The target is a Streptomycetaceae protein of peptidase inhibitor family I36.

Target sequence: MRTSHKFGLAASAVVLGLAGTLTTTASAQPQVAAAPSDCPKYYFCGYKQANFKVLAFKFKDCYLQEIPDGLNGGGSWYNNQSAGTKARMYDKNKRLIYTTPGAPSSDARADWRPVWYVDAC

Starting minibinder sequence: QLSEAVEKAQFADGFMIMLAEAIELREAGAPEEEIRAVLQKYREESGVPMTEEEFEAFVRYILEKTQ

A model of the two together, with the target as the first chain:
């Protein structure tokens, strides 16, 4: 159950973002990091922190599932589902607010504040 | 229903952060002009090329999503 969605993003995180110098080249398809080890194939995975840190949920079924409490601000997600499968995110009124690119896809800097439900497909 | 520009904007960096900001402003009762300013900032920072007509469609789309 989500506990609160009105918290401000006052959490100060000191993150030393020393990213490797991995060169990624733009192509006709989105460039995607390798799947995190805690996000199995066929799952859509949501994280409490940016850069795929602190796994909060992994969903693989095609229906709305409420995301767990504690996702009140910045985070990330990785879509490790079957190629082309999109995940859909809904607000507290079950209104669709965001559809991901098809798998494989990810967002290292997301924001969970408006999201209450995810349908992994 | 979604234009090509709006679809591209949804996949650019920072879209979910912008969306969260817009929703927060709507819930606080902010006037449309403040929400539009957030969207204009996102347009500029994302680098997604939009005509003014496409940007107006993007604004309308986000206002609809944040009702």
């Amino acid at each position: 159950m989500r506990t609160s969605h009105k918290f401000g993003l006052a959490a100060s995180a000191v993150v030393l973002g020393l990213a490797g110098t991995l060169t990624t080249t733009a192509s006709a398809q989105p460039q995607v990091a390798a799947a995190p080890s805690d996000c199995p194939k066929y799952y859509f995975c949501g994280y409490k922190q940016a850069n795929f840190k602190v796994l909060a949920f992994k969903f693989k079924d095609c229906y709305l599932q409420e995301i767990p409490d504690g996702l009140n601000g910045g985070g990330s997600w990785y879509n490790n589902q079957s190629a082309g499968t999109k995940a859909r995110m809904y607000d507290k009124n079950k209104r669709l607010i965001y559809t991901t690119p098809g798998a494989p896809s990810s967002d290292a800097r997301a924001d969970w504040r408006p999201v209450w439900y995810v349908d992994a497909c | 229903q979604l234009s090509e520009a709006v679809e591209k904007a949804q996949f650019a960096d920072g879209f979910m952060i912008m969306l969260a900001e817009a929703i927060e402003l709507r819930e606080a009762g902010a006037p449309e002009e403040e929400i539009r300013a957030v969207l204009q900032k996102y347009r500029e920072e994302s680098g997604v090329p939009m005509t003014e007509e496409e940007f107006e469609a993007f604004v309308r789309y986000i206002l609809e999503k944040t009702q």

All structures and binding outcomes described here are computed predictions, not measurements.

The first step is L19S, in the binder's second helix, where the leucine rests against target I97. With L19S applied, predicted binding is greatly reduced, and the starting design stays. The variant has no reliable placement on the target, probably because small, polar serine cannot cover a hydrophobic isoleucine as leucine does.

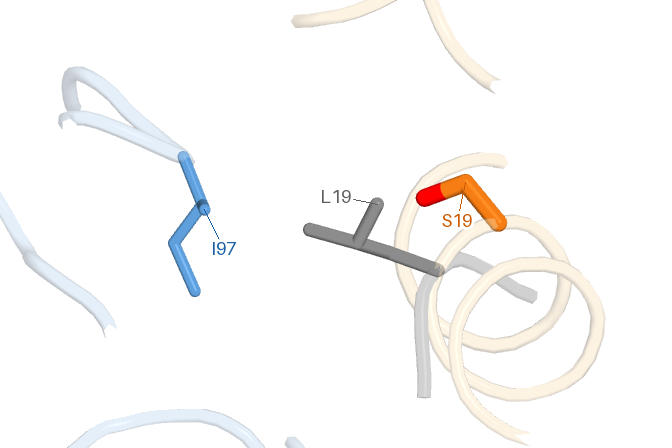
L19S beside target I97, with the old side chain gray, the new one orange and the target blue. Only one of the repeated predictions is pictured each time, with dashes for its possible hydrogen bonds; the text follows the consensus of the predictions, so the two can differ.

Next comes F11D, in the first helix, where the ring lies against target T100 and P101. The change badly hurts predicted binding and is dropped. No dependable complex emerges; a short, charged side chain may be a poor neighbor for proline's nonpolar ring.

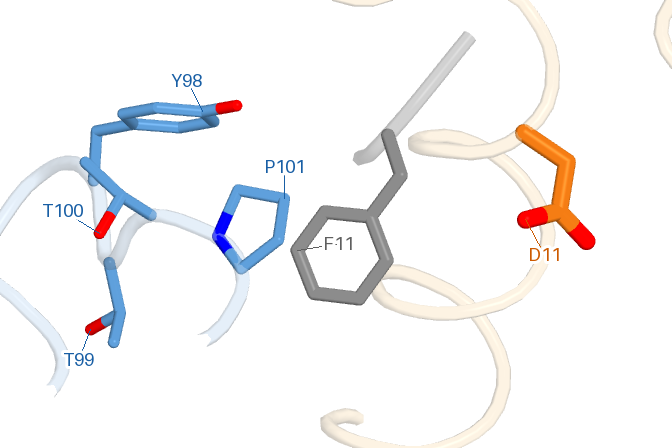
F11D with target Y98, T99, T100 and P101.

In Q10Y/A20Y/E64D, binder Q10 and E64 start with backbone hydrogen bonds to target Y98 and R95, respectively, while A20 nestles against target D111, R113 and P114. The predicted result is a large loss relative to the starting design, with no clear binding position. Tyrosine may overfill the alanine's space, though the three effects cannot be separated.

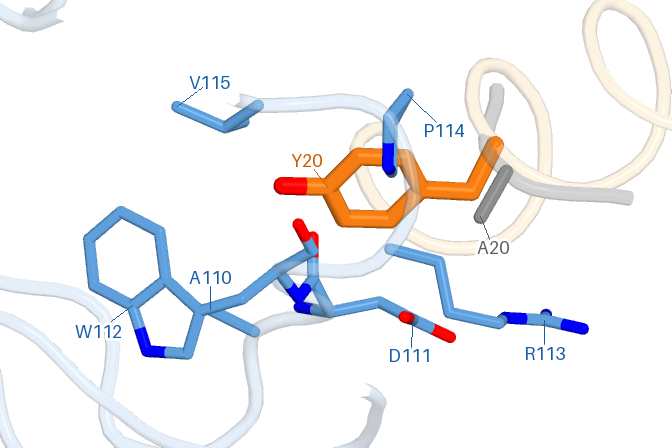
A20Y among target residues A110 to V115.

Q10I/F11G/E27A replaces the binder residues that hydrogen-bond to target Y98, cover T100 and P101, and form a salt bridge with K92. This variant's modeled binding is far weaker than the starting design's, and its placement is uncertain. Glycine removes a side chain and tends to destabilize helices, which is one possible cause.

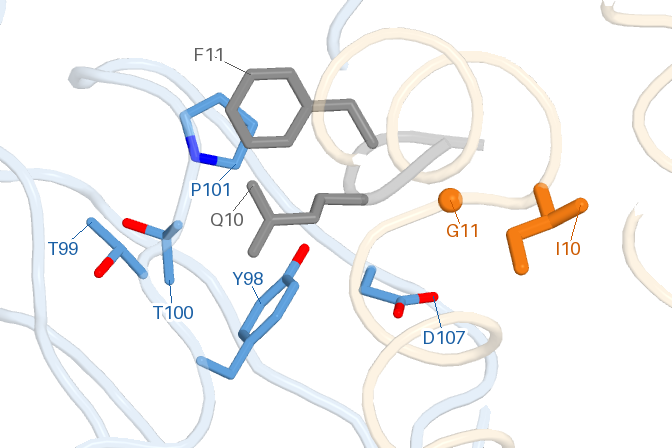
Q10I and F11G near target Y98, T100 and P101.

F15Q/I17V/E24D alters the second helix, where F15 leans on target Y98, I17 grazes the target loop around A110, and E24 pairs with target R113. The predicted grip loosens sharply, so the changes are discarded. With no trustworthy structure to inspect, lost aromatic packing and a shortened acidic side chain are both plausible explanations.

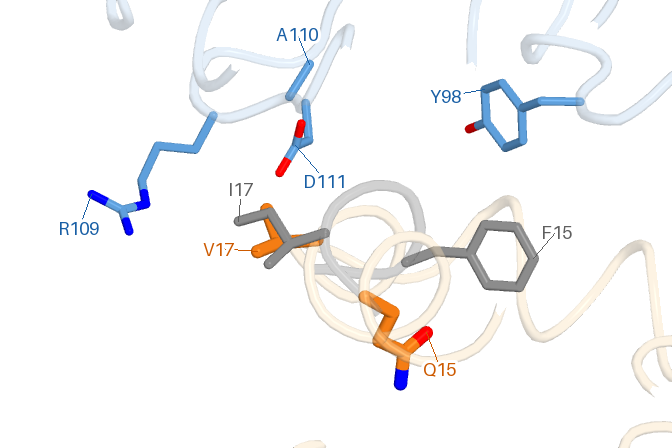
F15Q and I17V with target Y98, R109, A110 and D111.

E24K reverses the charge on the binder's side of the salt bridge to target R113. When modeled, it appears to impair binding, and glutamate stays. The variant cannot be placed with confidence, but repulsion between lysine and arginine is a likely reason.

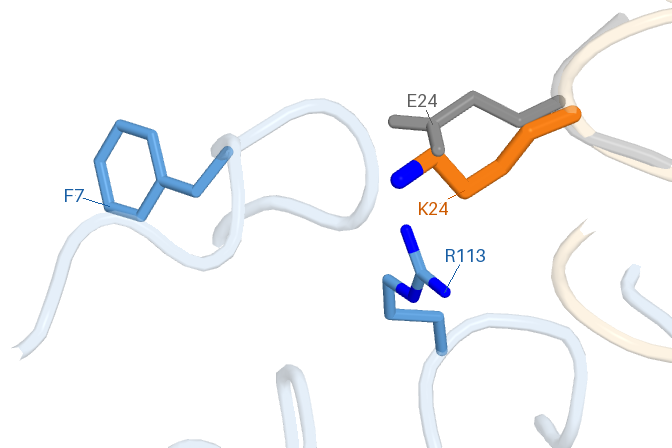
E24K with target F7 and R113.

K65L sits in the fourth helix, where the lysine hydrogen-bonds to the backbone of target L96. With K65L applied, binding is predicted to be enhanced, making this the best design so far. The leucine settles against target R95 and I97, while binder F11 loses touch with target T100. Covering isoleucine and arginine's nonpolar stem probably repays the loss of a hydrogen bond that water can also supply.

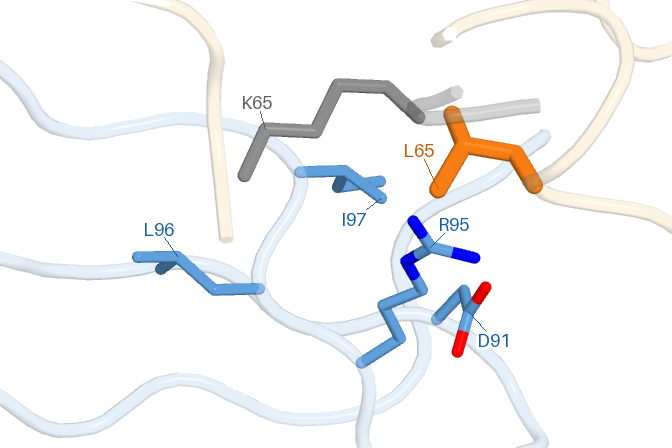
K65L beside target D91, R95, L96 and I97.

On that background, F15Y adds a hydroxyl to the binder ring that meets target Y98. The change helps predicted binding and is carried forward. The tyrosine still lies against Y98, and binder Q10 stops packing there. These contacts do not explain the gain, although a hydroxyl could suit a partly exposed ring.

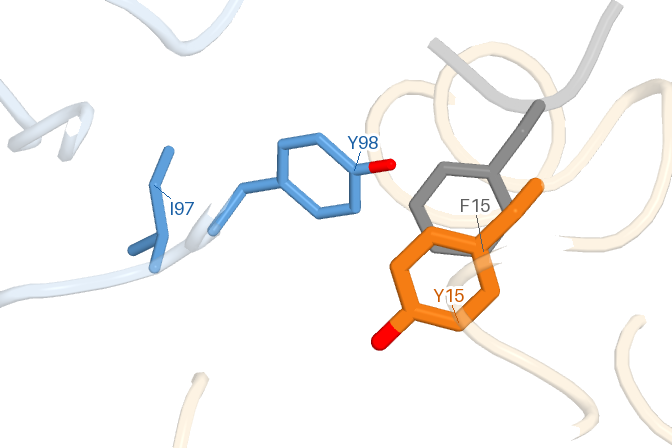
F15Y beside target I97 and Y98.

M16D/I23R/E27A runs along the second helix. Binder M16 sits among target W77, M89, Y98 and A110, I23 touches target P114, and E27 pairs with target K92. The computed result is a heavy loss relative to the best design so far, without a credible bound structure. Burying aspartate among hydrophobic residues is a likely cost, but this step does not isolate it.

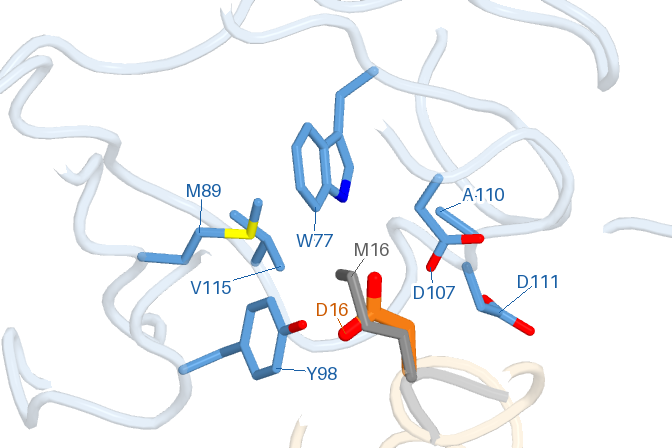
M16D among target W77, M89, Y98 and A110.

In F11Q/E27A/T66I, binder F11 starts against target P101, E27 bridges to target K92, and T66 just brushes target R95. Predicted binding is far stronger than that of the best design so far, and all three changes are kept. Q11 still meets P101, while A27 and I66 make no lasting target contact. The binder shifts: its Q10 packs against target Y98 again, its D13 meets target D107 despite their like charges, and its A20 leaves target R113. The new seating may underlie the gain, but no single change can take the credit.

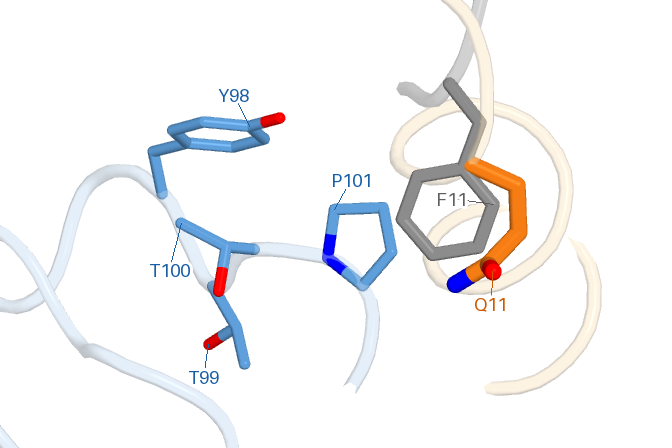
F11Q with target Y98, T99, T100 and P101.

Y15N exchanges the binder ring lying against target Y98 for a short amide. The modeled grip loosens greatly, and tyrosine stays. No convincing complex forms. Since phenylalanine and tyrosine both serve here, while the asparagine and glutamine variants fare poorly, the position probably needs a broad aromatic surface.

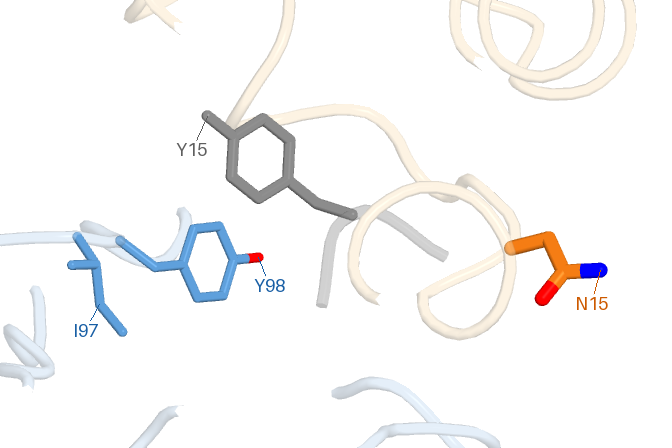
Y15N beside target I97 and Y98.

Q10A trims the first-helix glutamine that also rests on target Y98. In the prediction it severely impairs binding and is set aside. Alanine hardly reaches Y98, and target D107 loses both its packing with binder D13 and its hydrogen bond with binder G14. The glutamine may therefore help hold the neighboring binder loop against the target.

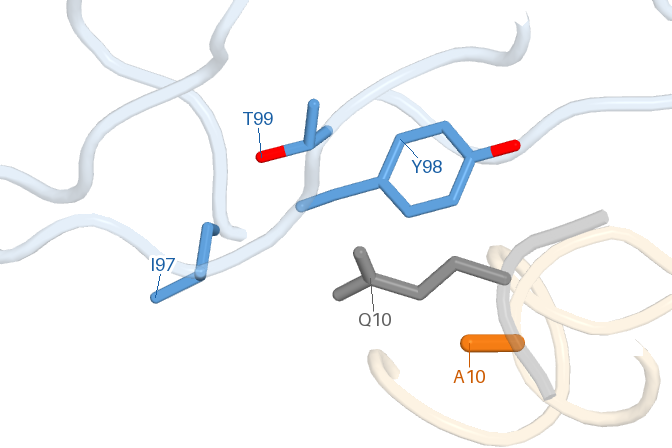
Q10A near target I97, Y98 and T99.

I17E puts an acid in the second helix where isoleucine now contacts target R109 and A110. With I17E applied, expected binding is reduced, so isoleucine stays. Glutamate keeps both contacts and adds a salt bridge to R109, and binder D13 and G14 gain hydrogen bonds to the target backbone. However, binder Q10 and L19 lose their packing against target Y98 and I97, and E24 loses its bridge to target R113. The new polar contacts seem to be worth less than those given up.

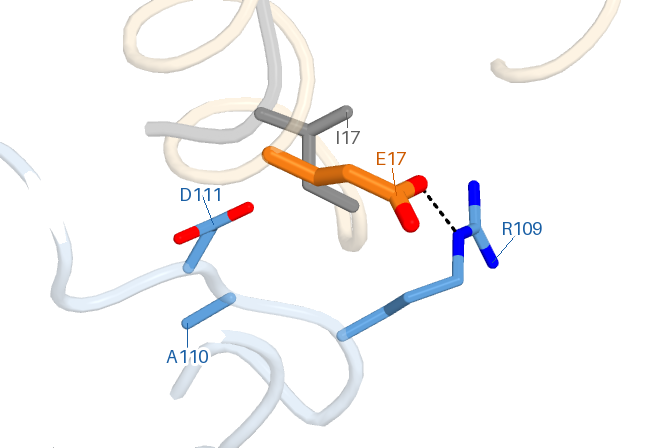
I17E beside target R109, A110 and D111.

M16Y replaces the binder methionine now surrounded by target M89, Y98, A110 and W112. The change strongly hurts predicted binding and is not kept. The binder's position becomes uncertain; a rigid ring probably cannot fit a hollow that flexible methionine can follow.

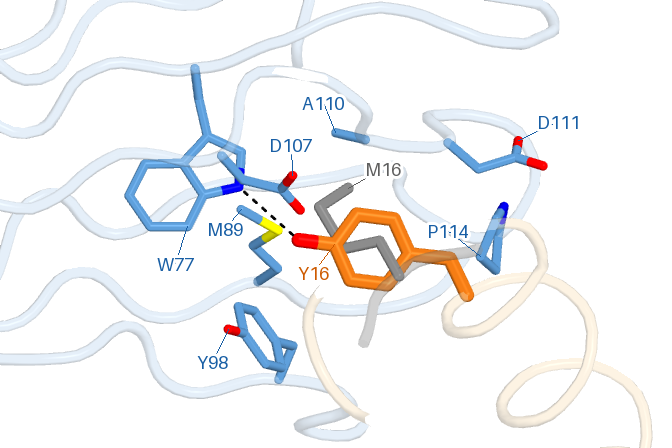
M16Y among target W77, M89, Y98 and A110.

M16R/I23F/Y61T changes that same methionine, along with binder I23, on target P114, and binder Y61, which skims target L96 and I97. The predicted result is a large loss relative to the best design so far, with no reliable arrangement of the pair. A charge in the hydrophobic hollow may again be responsible, though the other changes could contribute.

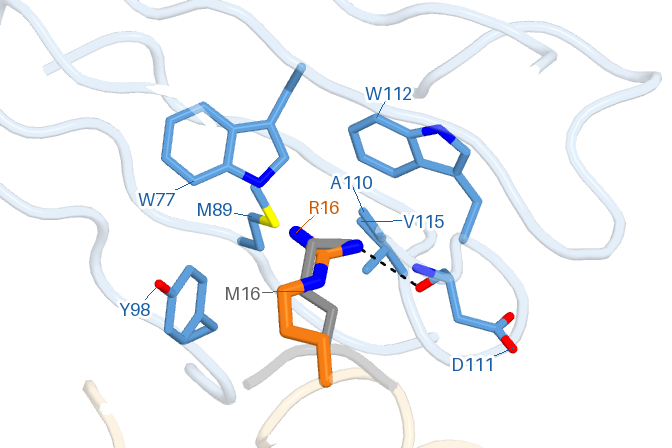
M16R among target W77, M89, Y98, A110 and W112.

I23W enlarges the second-helix side chain that touches target P114. Its computed binding is weaker than that of the best design so far. Tryptophan keeps P114 and also reaches target R113, so the contacts alone do not account for the loss. Its bulk may fit this loop less comfortably than isoleucine does.

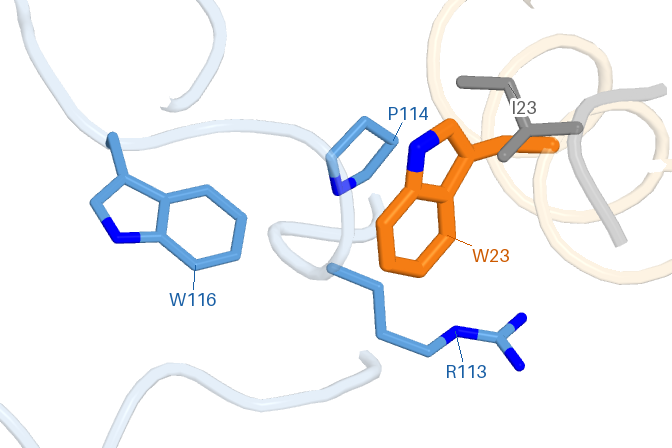
I23W with target R113, P114 and W116.

D13L removes a negative charge from the binder loop, where aspartate lies against the similarly charged target D107. The predicted grip loosens drastically, and aspartate stays. There is no dependable structure, and the earlier contacts do not explain the result. Aspartate often stabilizes turns and helix starts, so it may be shaping the binder itself.

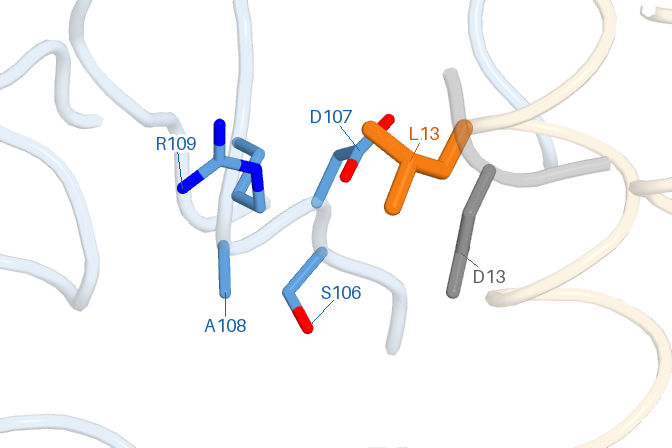
D13L near target S106, D107, A108 and R109.

E24R replaces the binder glutamate that both lies against target R113 and forms a salt bridge with it. When modeled, it appears to impair binding and is dropped. The arginine finds no stable partner on the target. Together with E24K, this suggests that a positive charge is unwelcome opposite R113.

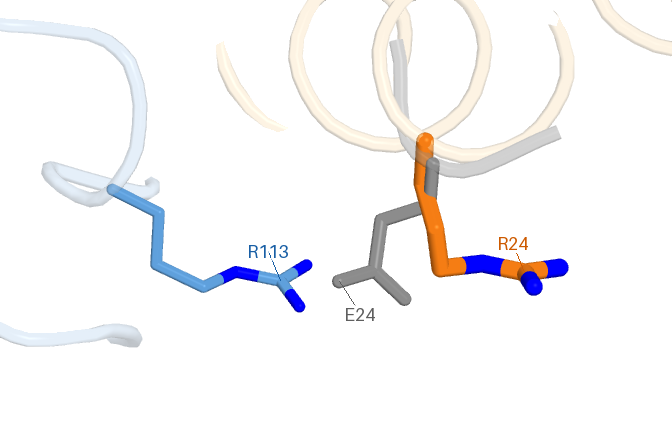
E24R with target R113.

D13N/G14Y/Y61L alters both binder loop residues that meet target D107, G14 doing so through a backbone hydrogen bond, plus the fourth-helix tyrosine that lightly touches target L96 and I97. With these changes applied, predicted binding is greatly reduced, and none is kept. No clear binding position emerges. The loop may need glycine's small size or backbone freedom, but that change is not tested alone.

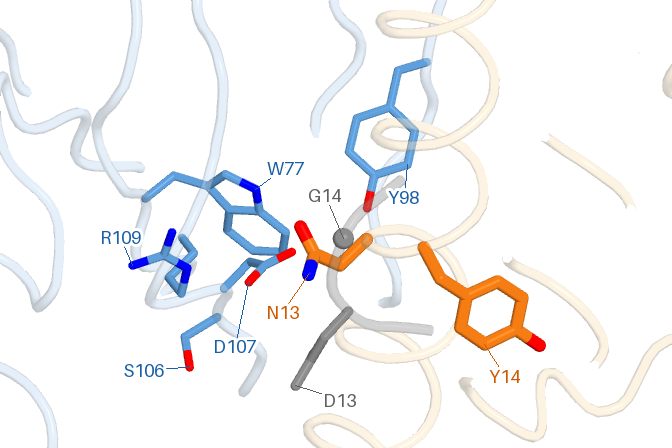
D13N and G14Y near target W77, Y98, S106, D107 and R109.

The best design overall carries F11Q/F15Y/E27A/K65L/T66I. It has a confidently modeled interface and is predicted to bind far better than the starting design.

Final sequence: QLSEAVEKAQQADGYMIMLAEAIELRAAGAPEEEIRAVLQKYREESGVPMTEEEFEAFVRYILELIQ

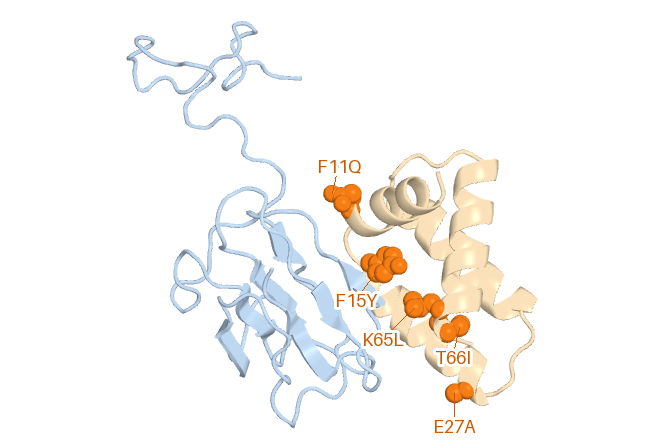
The final complex, with the target pale blue, the binder pale orange and side chains that differ from the start as orange spheres.

The predictions favor a binder whose second helix covers the target's hydrophobic surface around M89, I97 and Y98. That means an aromatic ring at binder position 15, preferably tyrosine, a flexible methionine at 16 and a leucine at 19, with another leucine at 65 covering target R95 and I97. Along the target loop from R109 to P114, they favor isoleucine at binder positions 17 and 23, probably a small residue at 20, and glutamate at 24 to pair with target R113.

Ahead of that helix, they favor glutamine at binder position 10 against target Y98, and aspartate at 13 and probably glycine at 14 beside target D107. Glutamine at 11 is supported only in combination with A27 and I66, a set that does without the salt bridge to target K92. The changes to avoid are small polar residues at 15 or 19, a ring or probably a charge at 16, aspartate at 11, tryptophan at 23, a positive charge at 24, and a new salt bridge, like that from 17, that comes at the expense of existing contacts.